# Antibody variants against a Pseudomonas DUF551 protein

The target is a DUF551 domain-containing protein from Pseudomonas: MSQWIKCSDRLPGDELDGMMVIVAVQHCRRGLIAEADIWRKGKRKGSFDFWSKATHWQPLPAPPDADELEQQAQHQGKAVKP

The starting antibody Fv (numbered sequentially along each chain, with H: marking heavy, L: light and no prefix the target) is: VH: QVQLQESGPGLVKPSETLSLTCTVSGFSDMIPPWHWVRQAPGKGLEWLGVIAQGNKTYYNTPFTSRLTISVDTSKNQFSLKLSSVTAADTAVYYCARMELLALDHWGQGTLVTVSS VL: EIVLTQSPDFQSVTPKEKVTITCRASQSVNRNLHWYQQKPDQSPKLLIKHASTLESGIPSRFSGSGSGTDFTLTINSLEAEDAATYYCQQFYSRIATFGQGTKLEIK

Folding the sequences together gives this model.
């Protein structure tokens, strides 16, 4: 289950400076949509490069577990080497 | 789907201001980011700048003193102004939209020639 | 400024061949690197986003790989319609840059 963080509750920390994040952006017809942005730290307050009105954010999800993919292939009777 | 169409004069005299408009259709809320890219004849692509939410602009370094990008949401348009042009500014100019940090929608391009 | 250097500048290729184009960044762009195709007298078209994600509607013979500074675009079995100029582009910095382009022609 993905965890959206309200920007009003907390913004990304300095450890995410220059990192891609996922943001939620309100759209008139499409509703709330997920977009990509880059977080920048500031001396007083950080910011998103492109989506200054984003309402929620989350860090990039971890990539799929390689062991999970290999187990899935072995269950189907196929051996997979990374 | 978003559709983008550039318009403006095809001929501009040196030292004048190049002014182009991009009309956005098929997606009516005009939520940025909106980009301008150009391509001199026979040359590669050159990114000019972007206007993001909150009218925040980023311009490529050689153009910071000459380039203005703006949005008119009431007309579904965004615009480029490039002042003090020379023959080196002769190019095909493209407007583009960014989604997920990639330029996934492009206009058809319009040639602007700078000549006396 | 992040400079993107493509190789080769030009390649004449035979249909059905495998083609590899490289893009090297002057500093890490993580996976924020995209590939565009531009046919003569046409607008650029997005092929691959975030190093390896194929854009919807793009044939599966196109693939991308890489992270950090070294990236590759591969066309596994070249078709005649793939004759075009290919550009890599980063948006890791606030100022986007394109590679100089790689022109592919059909023999």

All structures and binding outcomes here are computational predictions, and none has been measured.

1. Q: How would you describe the impact of H:Gln53Glu on binding? A: Negligible, by prediction. In CDR-H2, either residue hydrogen bonds to Phe50, Ser52 and Lys53 and rests against Trp51 and Lys53. Glutamate is nearly the same shape as glutamine, which may explain the tolerance. The start remains the working design.

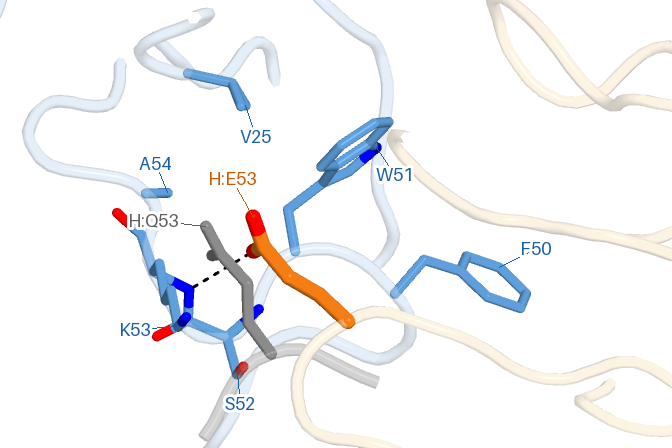
H:Gln53Glu, with the old side chain in gray, the new one in orange, and target residues including Phe50, Trp51 and Lys53 in blue. Throughout, dashed lines are the polar contacts of just the one model drawn; the description keeps to bonds found in a majority of the models.

2. Q: Could H:Leu101Tyr weaken the interaction with the target? A: Yes, it is predicted to weaken it greatly. This CDR-H3 leucine nestles among Met20, Ala36, Asp37, Ile38 and Phe50, a mostly hydrophobic patch. Tyrosine may be too bulky or polar here, though the variant cannot be placed reliably enough to tell. Leucine stays.

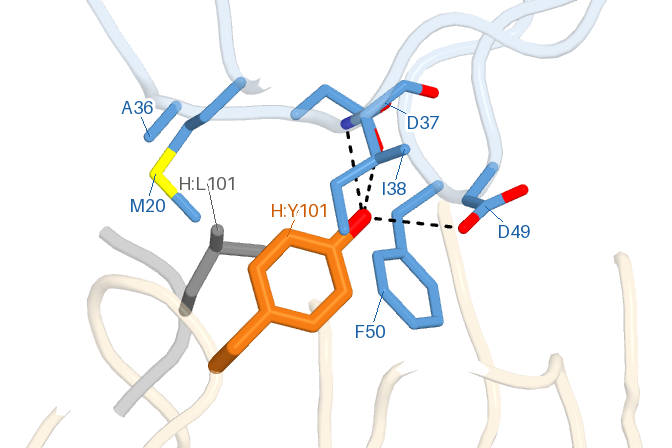
H:Leu101Tyr among target residues Met20, Ala36, Ile38 and Phe50.

3. Q: Would you expect H:Phe27Leu to help this binder engage the target? A: No, predicted engagement seems unaffected. The CDR-H1 phenylalanine only grazes Arg30, and leucine makes no consistent contact, so there is probably little at stake. The mutation is set aside.

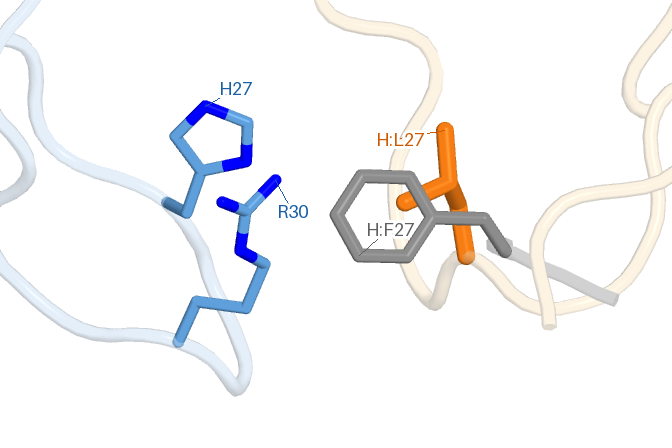
H:Phe27Leu with the target's His27 and Arg30.

4. Q: What impact does L:Arg94Lys have on binding? A: Very little is expected. The CDR-L3 arginine forms a salt bridge with Asp49 but sits near the similarly charged Arg40. Lysine touches both without making the bridge, suggesting that this particular bond is dispensable. Arginine stays.

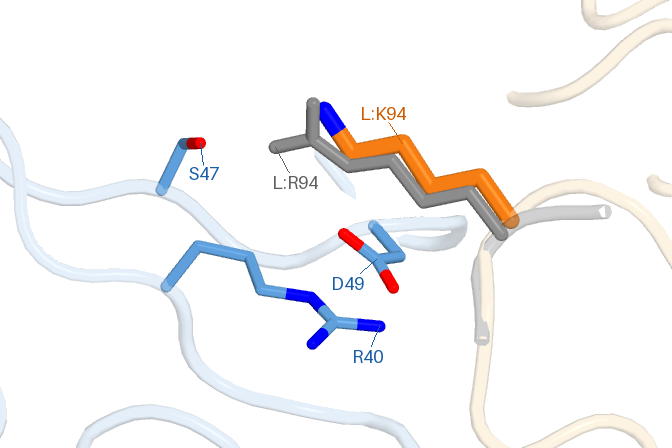
L:Arg94Lys beside target residues Arg40, Ser47 and Asp49.

5. Q: Could L:Arg94Glu weaken the interaction? A: Yes, weaker binding is predicted, and the mutation is dropped. It replaces the positive partner of Asp49 with an acid. Since lysine is tolerated, repulsion from Asp49 is a plausible cause, but the modelled complex is too uncertain to confirm it.

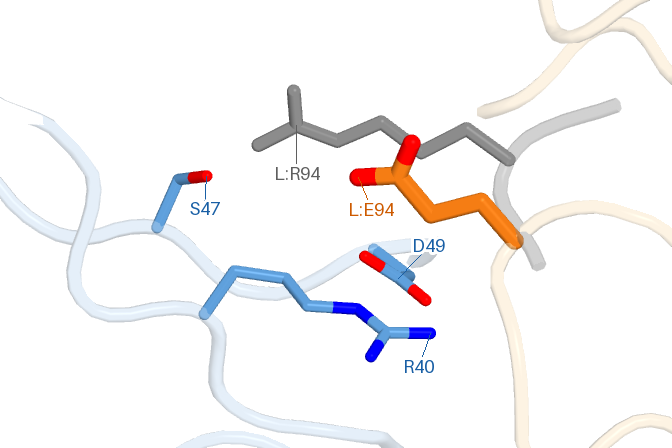
L:Arg94Glu with the target's Arg40, Ser47 and Asp49.

6. Q: Would you expect H:Gln53Asp with L:Ser93Gly to help? A: No, computed binding is about the same, and neither is kept. The shorter aspartate loses the side-chain hydrogen bond to the Ser52 backbone but preserves the other contacts. In CDR-L3, glycine brushes Arg40 as lightly as serine does.

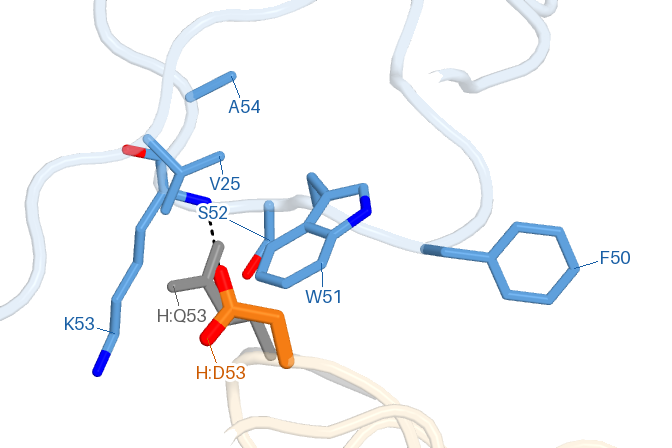
H:Gln53Asp alongside target residues Phe50 through Ala54.

7. Q: How would you describe the effect of L:Tyr92Gln? A: Positive, according to the prediction. Both residues bond to Arg40 through their own backbone, and glutamine adds a hydrogen bond from CDR-L3 to the Gly18 backbone. Its flexible, neutral amide may suit this polar spot, though the bond need not be the whole explanation. The mutation joins the working design.

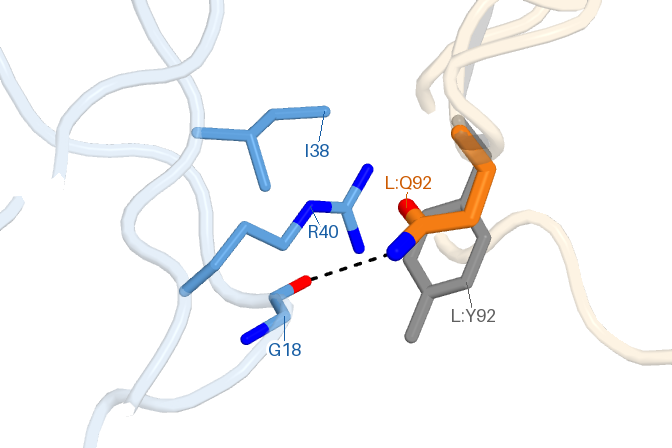
L:Tyr92Gln near the target's Gly18, Ile38 and Arg40.

8. Q: Could H:Pro33Trp loosen the interaction? A: Yes, a large loss is predicted. Like proline, tryptophan lies against Phe50 and Trp51, but its CDR-H1 neighbor H:Asp29 loses both its hydrogen bond and its packing with Cys28. Replacing a small, rigid ring with a bulky one may distort the loop. Proline stays.

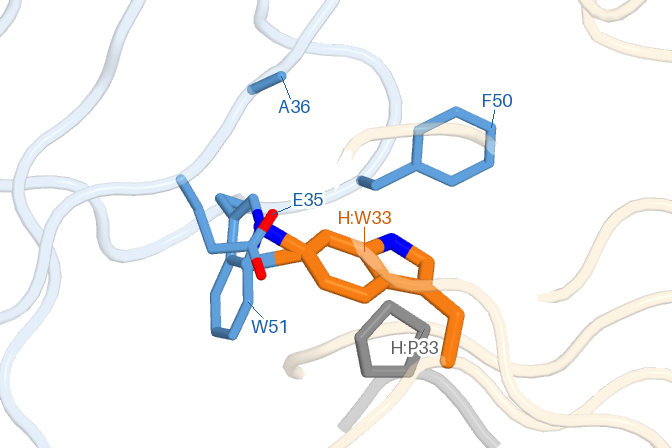
H:Pro33Trp with target residues Glu35, Ala36, Phe50 and Trp51.

9. Q: Would you expect H:Glu99Arg to help the binder engage? A: Yes, it is predicted to help. The CDR-H3 glutamate forms a salt bridge with Arg30 but lies close to another acid, Glu35. Arginine gives up that bridge and settles against Glu35, so relieving the repulsion seems worth more than the lost pairing. It is carried forward.

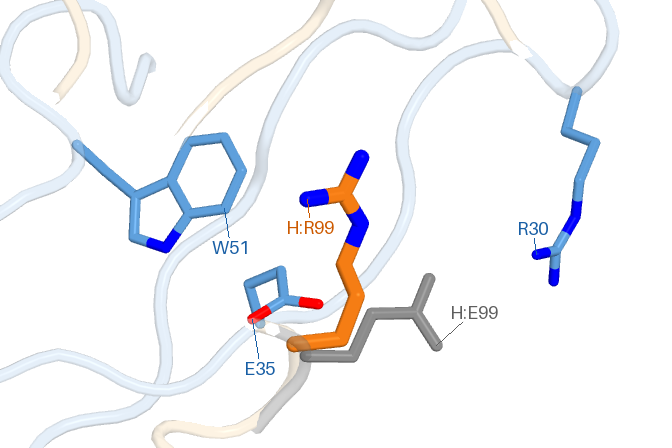
H:Glu99Arg with the target's Arg30, Glu35 and Trp51.

10. Q: What is the impact of H:Gly54Pro together with L:Gln92Tyr? A: Strongly negative in the prediction, so both are discarded. The CDR-H2 glycine skims Ser52, whereas proline leans on Lys53, and H:Gln53 loses its bonds to the backbones of both. Proline may restrict the loop, but the pair also undoes an earlier gain, even though tyrosine here bonds to both Gly18 and Arg40. An H:Arg99 salt bridge to Glu35 and L:Phe91 contact with Phe50 fail to compensate.

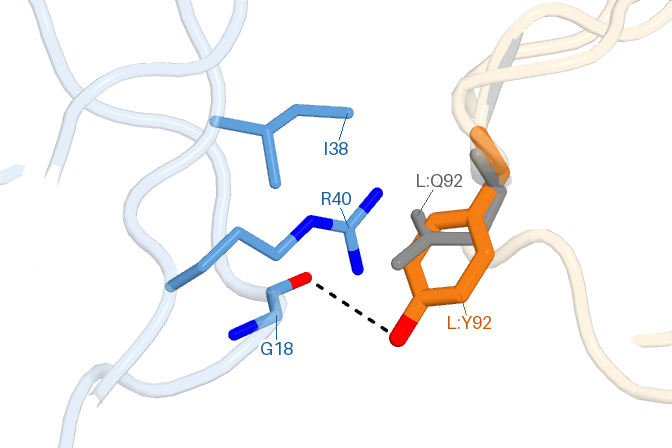
L:Gln92Tyr near target residues Gly18, Ile38 and Arg40.

11. Q: Could H:Gly54Trp with L:Asn32Arg weaken the interaction? A: Yes, modelled binding weakens, and neither is kept. Tryptophan reaches Lys53, while the CDR-L1 arginine meets Met20 and Ile38, where asparagine only grazes Ile38. Hydrogen bonds from H:Asp29 to Cys28 and H:Lys56 to Phe48 disappear. Losing glycine's flexibility or putting a charge against hydrophobic residues could each be responsible.

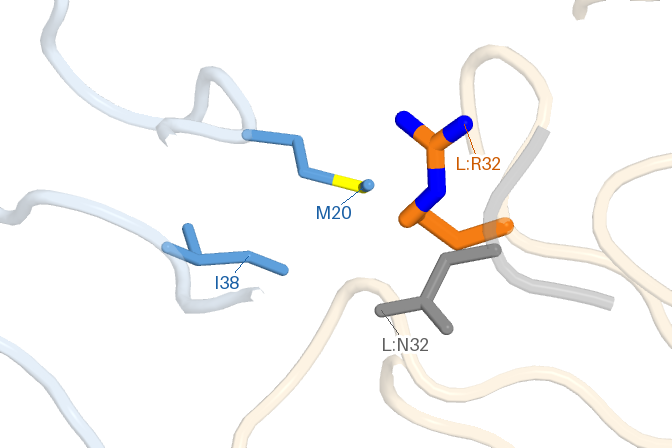
L:Asn32Arg beside the target's Met20 and Ile38.

12. Q: Would you expect H:Gln53Tyr plus L:Phe91Tyr to aid engagement? A: No, the pair is expected to hinder it severely. H:Tyr53 keeps the backbone bond to Phe50 but loses those to Ser52 and Lys53, perhaps because its ring fits poorly. The Cys28 and Phe48 bonds also go. In CDR-L3, L:Tyr91 contacts Phe50 where phenylalanine merely skims Ile38, and H:Arg99 bridges to Glu35. The mutations' effects cannot be separated, and both are dropped.

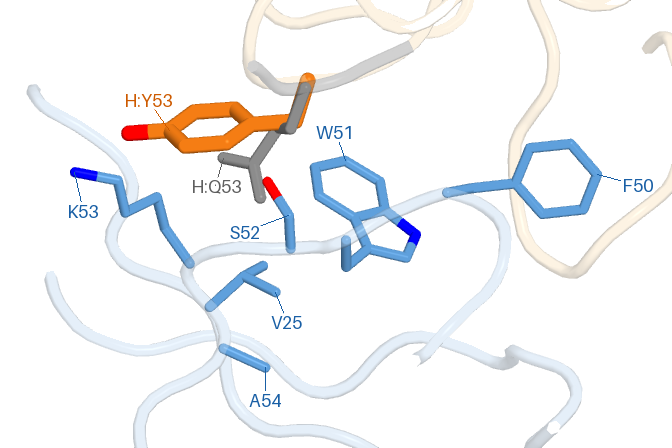
H:Gln53Tyr alongside target residues Phe50 through Ala54.

13. Q: How would you describe the impact of H:Leu100Phe with L:Asn32Ile? A: Positive, by prediction, and both enter the working design. The CDR-H3 phenylalanine keeps leucine's backbone bond to Glu35 and extends its packing to Ala34 and Ala36. Isoleucine covers Met20 and Ile38. H:Arg99 gains its Glu35 salt bridge and L:Phe91 meets Phe50, although the Cys28 and Phe48 bonds are lost. Better hydrophobic coverage may explain the gain, but neither mutation can be credited alone.

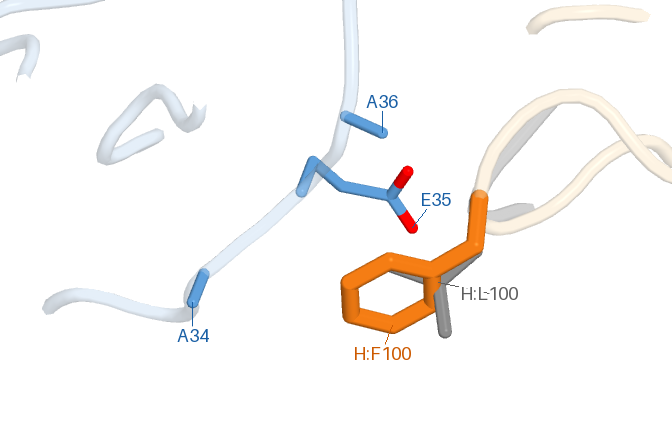
H:Leu100Phe with the target's Ala34, Glu35 and Ala36.

14. Q: Could H:Pro32Met weaken the interaction? A: Unlikely; predicted binding stays similar. In CDR-H1, methionine turns a glancing contact with Trp51 into a fuller one. Other gains, including H:Phe27 against Arg30, may be offset as H:Pro33 leaves Phe50 and L:Ile32 leaves Met20. Proline is retained.

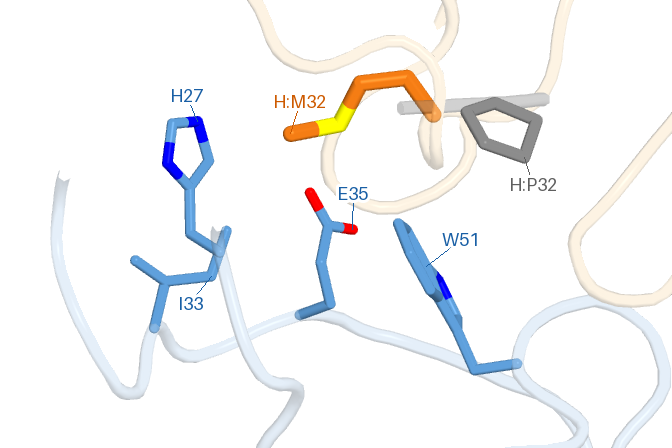
H:Pro32Met with target residues His27, Ile33, Glu35 and Trp51.

15. Q: Would you expect L:Gln92Glu to help? A: No, it is predicted to hinder engagement. The backbone bond to Arg40 survives, but the bond to Gly18 is lost. Glutamine's amide can donate a hydrogen bond to a backbone carbonyl and glutamate's charged carboxylate cannot, which may account for the difference. Glutamine stays.

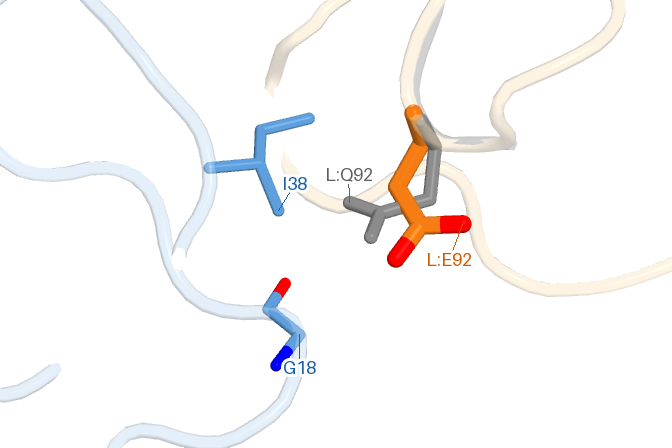
L:Gln92Glu near the target's Gly18 and Ile38, with the old binder superimposed on the new pose.

16. Q: What impact do H:Val50Trp and H:Phe100Lys have together? A: A strongly negative one is predicted, so neither is kept. The CDR-H2 tryptophan presses on the target's Phe50, which valine hardly reaches, while lysine holds Glu35 but loses Ala34 and Ala36. H:Tyr58 releases Asp49 and H:Asp29 loses a bond to His27, although H:Lys56 gains bonds to Phe48 and Asp49. Crowding near Phe50 and reduced hydrophobic packing are both plausible causes.

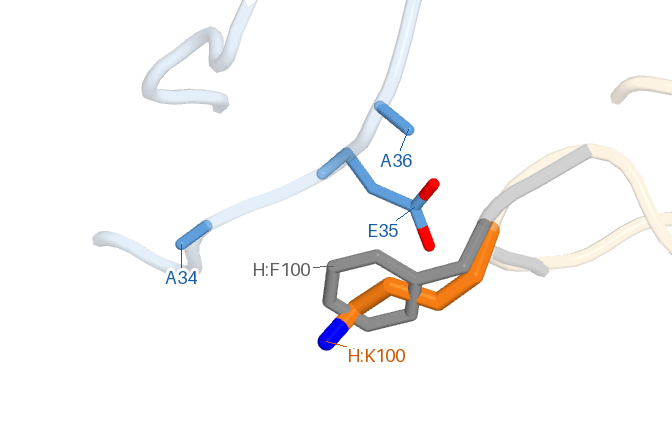
H:Phe100Lys with target residues Ala34, Glu35 and Ala36.

17. Q: Could H:Phe27Thr weaken the interaction? A: Unlikely; it is expected to stay about the same. Phenylalanine here just brushes Arg29, and threonine finds no lasting contact. H:Asp29 slips off Cys28 at no apparent cost. As with leucine, the result suggests a peripheral position, and the working design is unchanged.

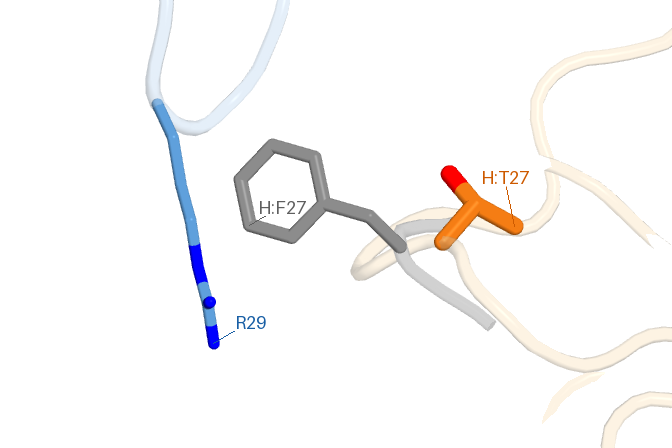
H:Phe27Thr with the target's Arg29.

The best design overall comes from trial 13. It carries H:Glu99Arg, H:Leu100Phe, L:Asn32Ile and L:Tyr92Gln, has a confidently modelled interface, and is predicted to bind far better than the start. Its sequence is: VH: QVQLQESGPGLVKPSETLSLTCTVSGFSDMIPPWHWVRQAPGKGLEWLGVIAQGNKTYYNTPFTSRLTISVDTSKNQFSLKLSSVTAADTAVYYCARMRFLALDHWGQGTLVTVSS VL: EIVLTQSPDFQSVTPKEKVTITCRASQSVNRILHWYQQKPDQSPKLLIKHASTLESGIPSRFSGSGSGTDFTLTINSLEAEDAATYYCQQFQSRIATFGQGTKLEIK

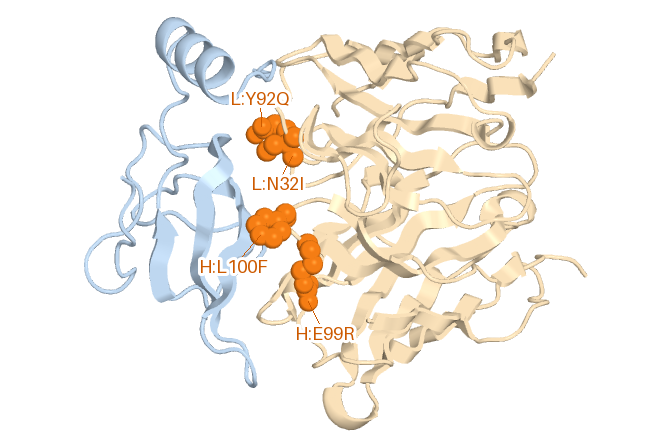
The final complex, with the target in pale blue, the binder in pale orange, and side chains that differ from the start as orange spheres.

What does this target want from a binder? The predictions favor closely fitted hydrophobic side chains. H:Leu101 sits among Met20, Ala36, Ile38 and Phe50, while H:Pro33, H:Ala52, H:Tyr58, H:Met98 and L:Phe91 also gather around Phe50. An aromatic ring at H:100, along Ala34 to Ala36, and isoleucine at L:32, over Met20 and Ile38, are favored as a pair.

Around that core, the predictions favor arginine at H:99 facing Glu35, a positive charge at L:94 near Asp49, and a neutral amide at L:92 beside Gly18. Glutamine, glutamate and aspartate all serve at H:53, which hydrogen bonds along the loop from Phe50 to Lys53. Positions H:27 and H:32 tolerate the mutations tried.

They disfavor tyrosine at H:101, tryptophan at H:33, and glutamate at H:99, L:92 or L:94. Replacing H:Gly54, adding large rings at H:50 or H:53, and putting a positive charge at H:100 or L:32 also look risky, though that evidence comes only from paired mutations.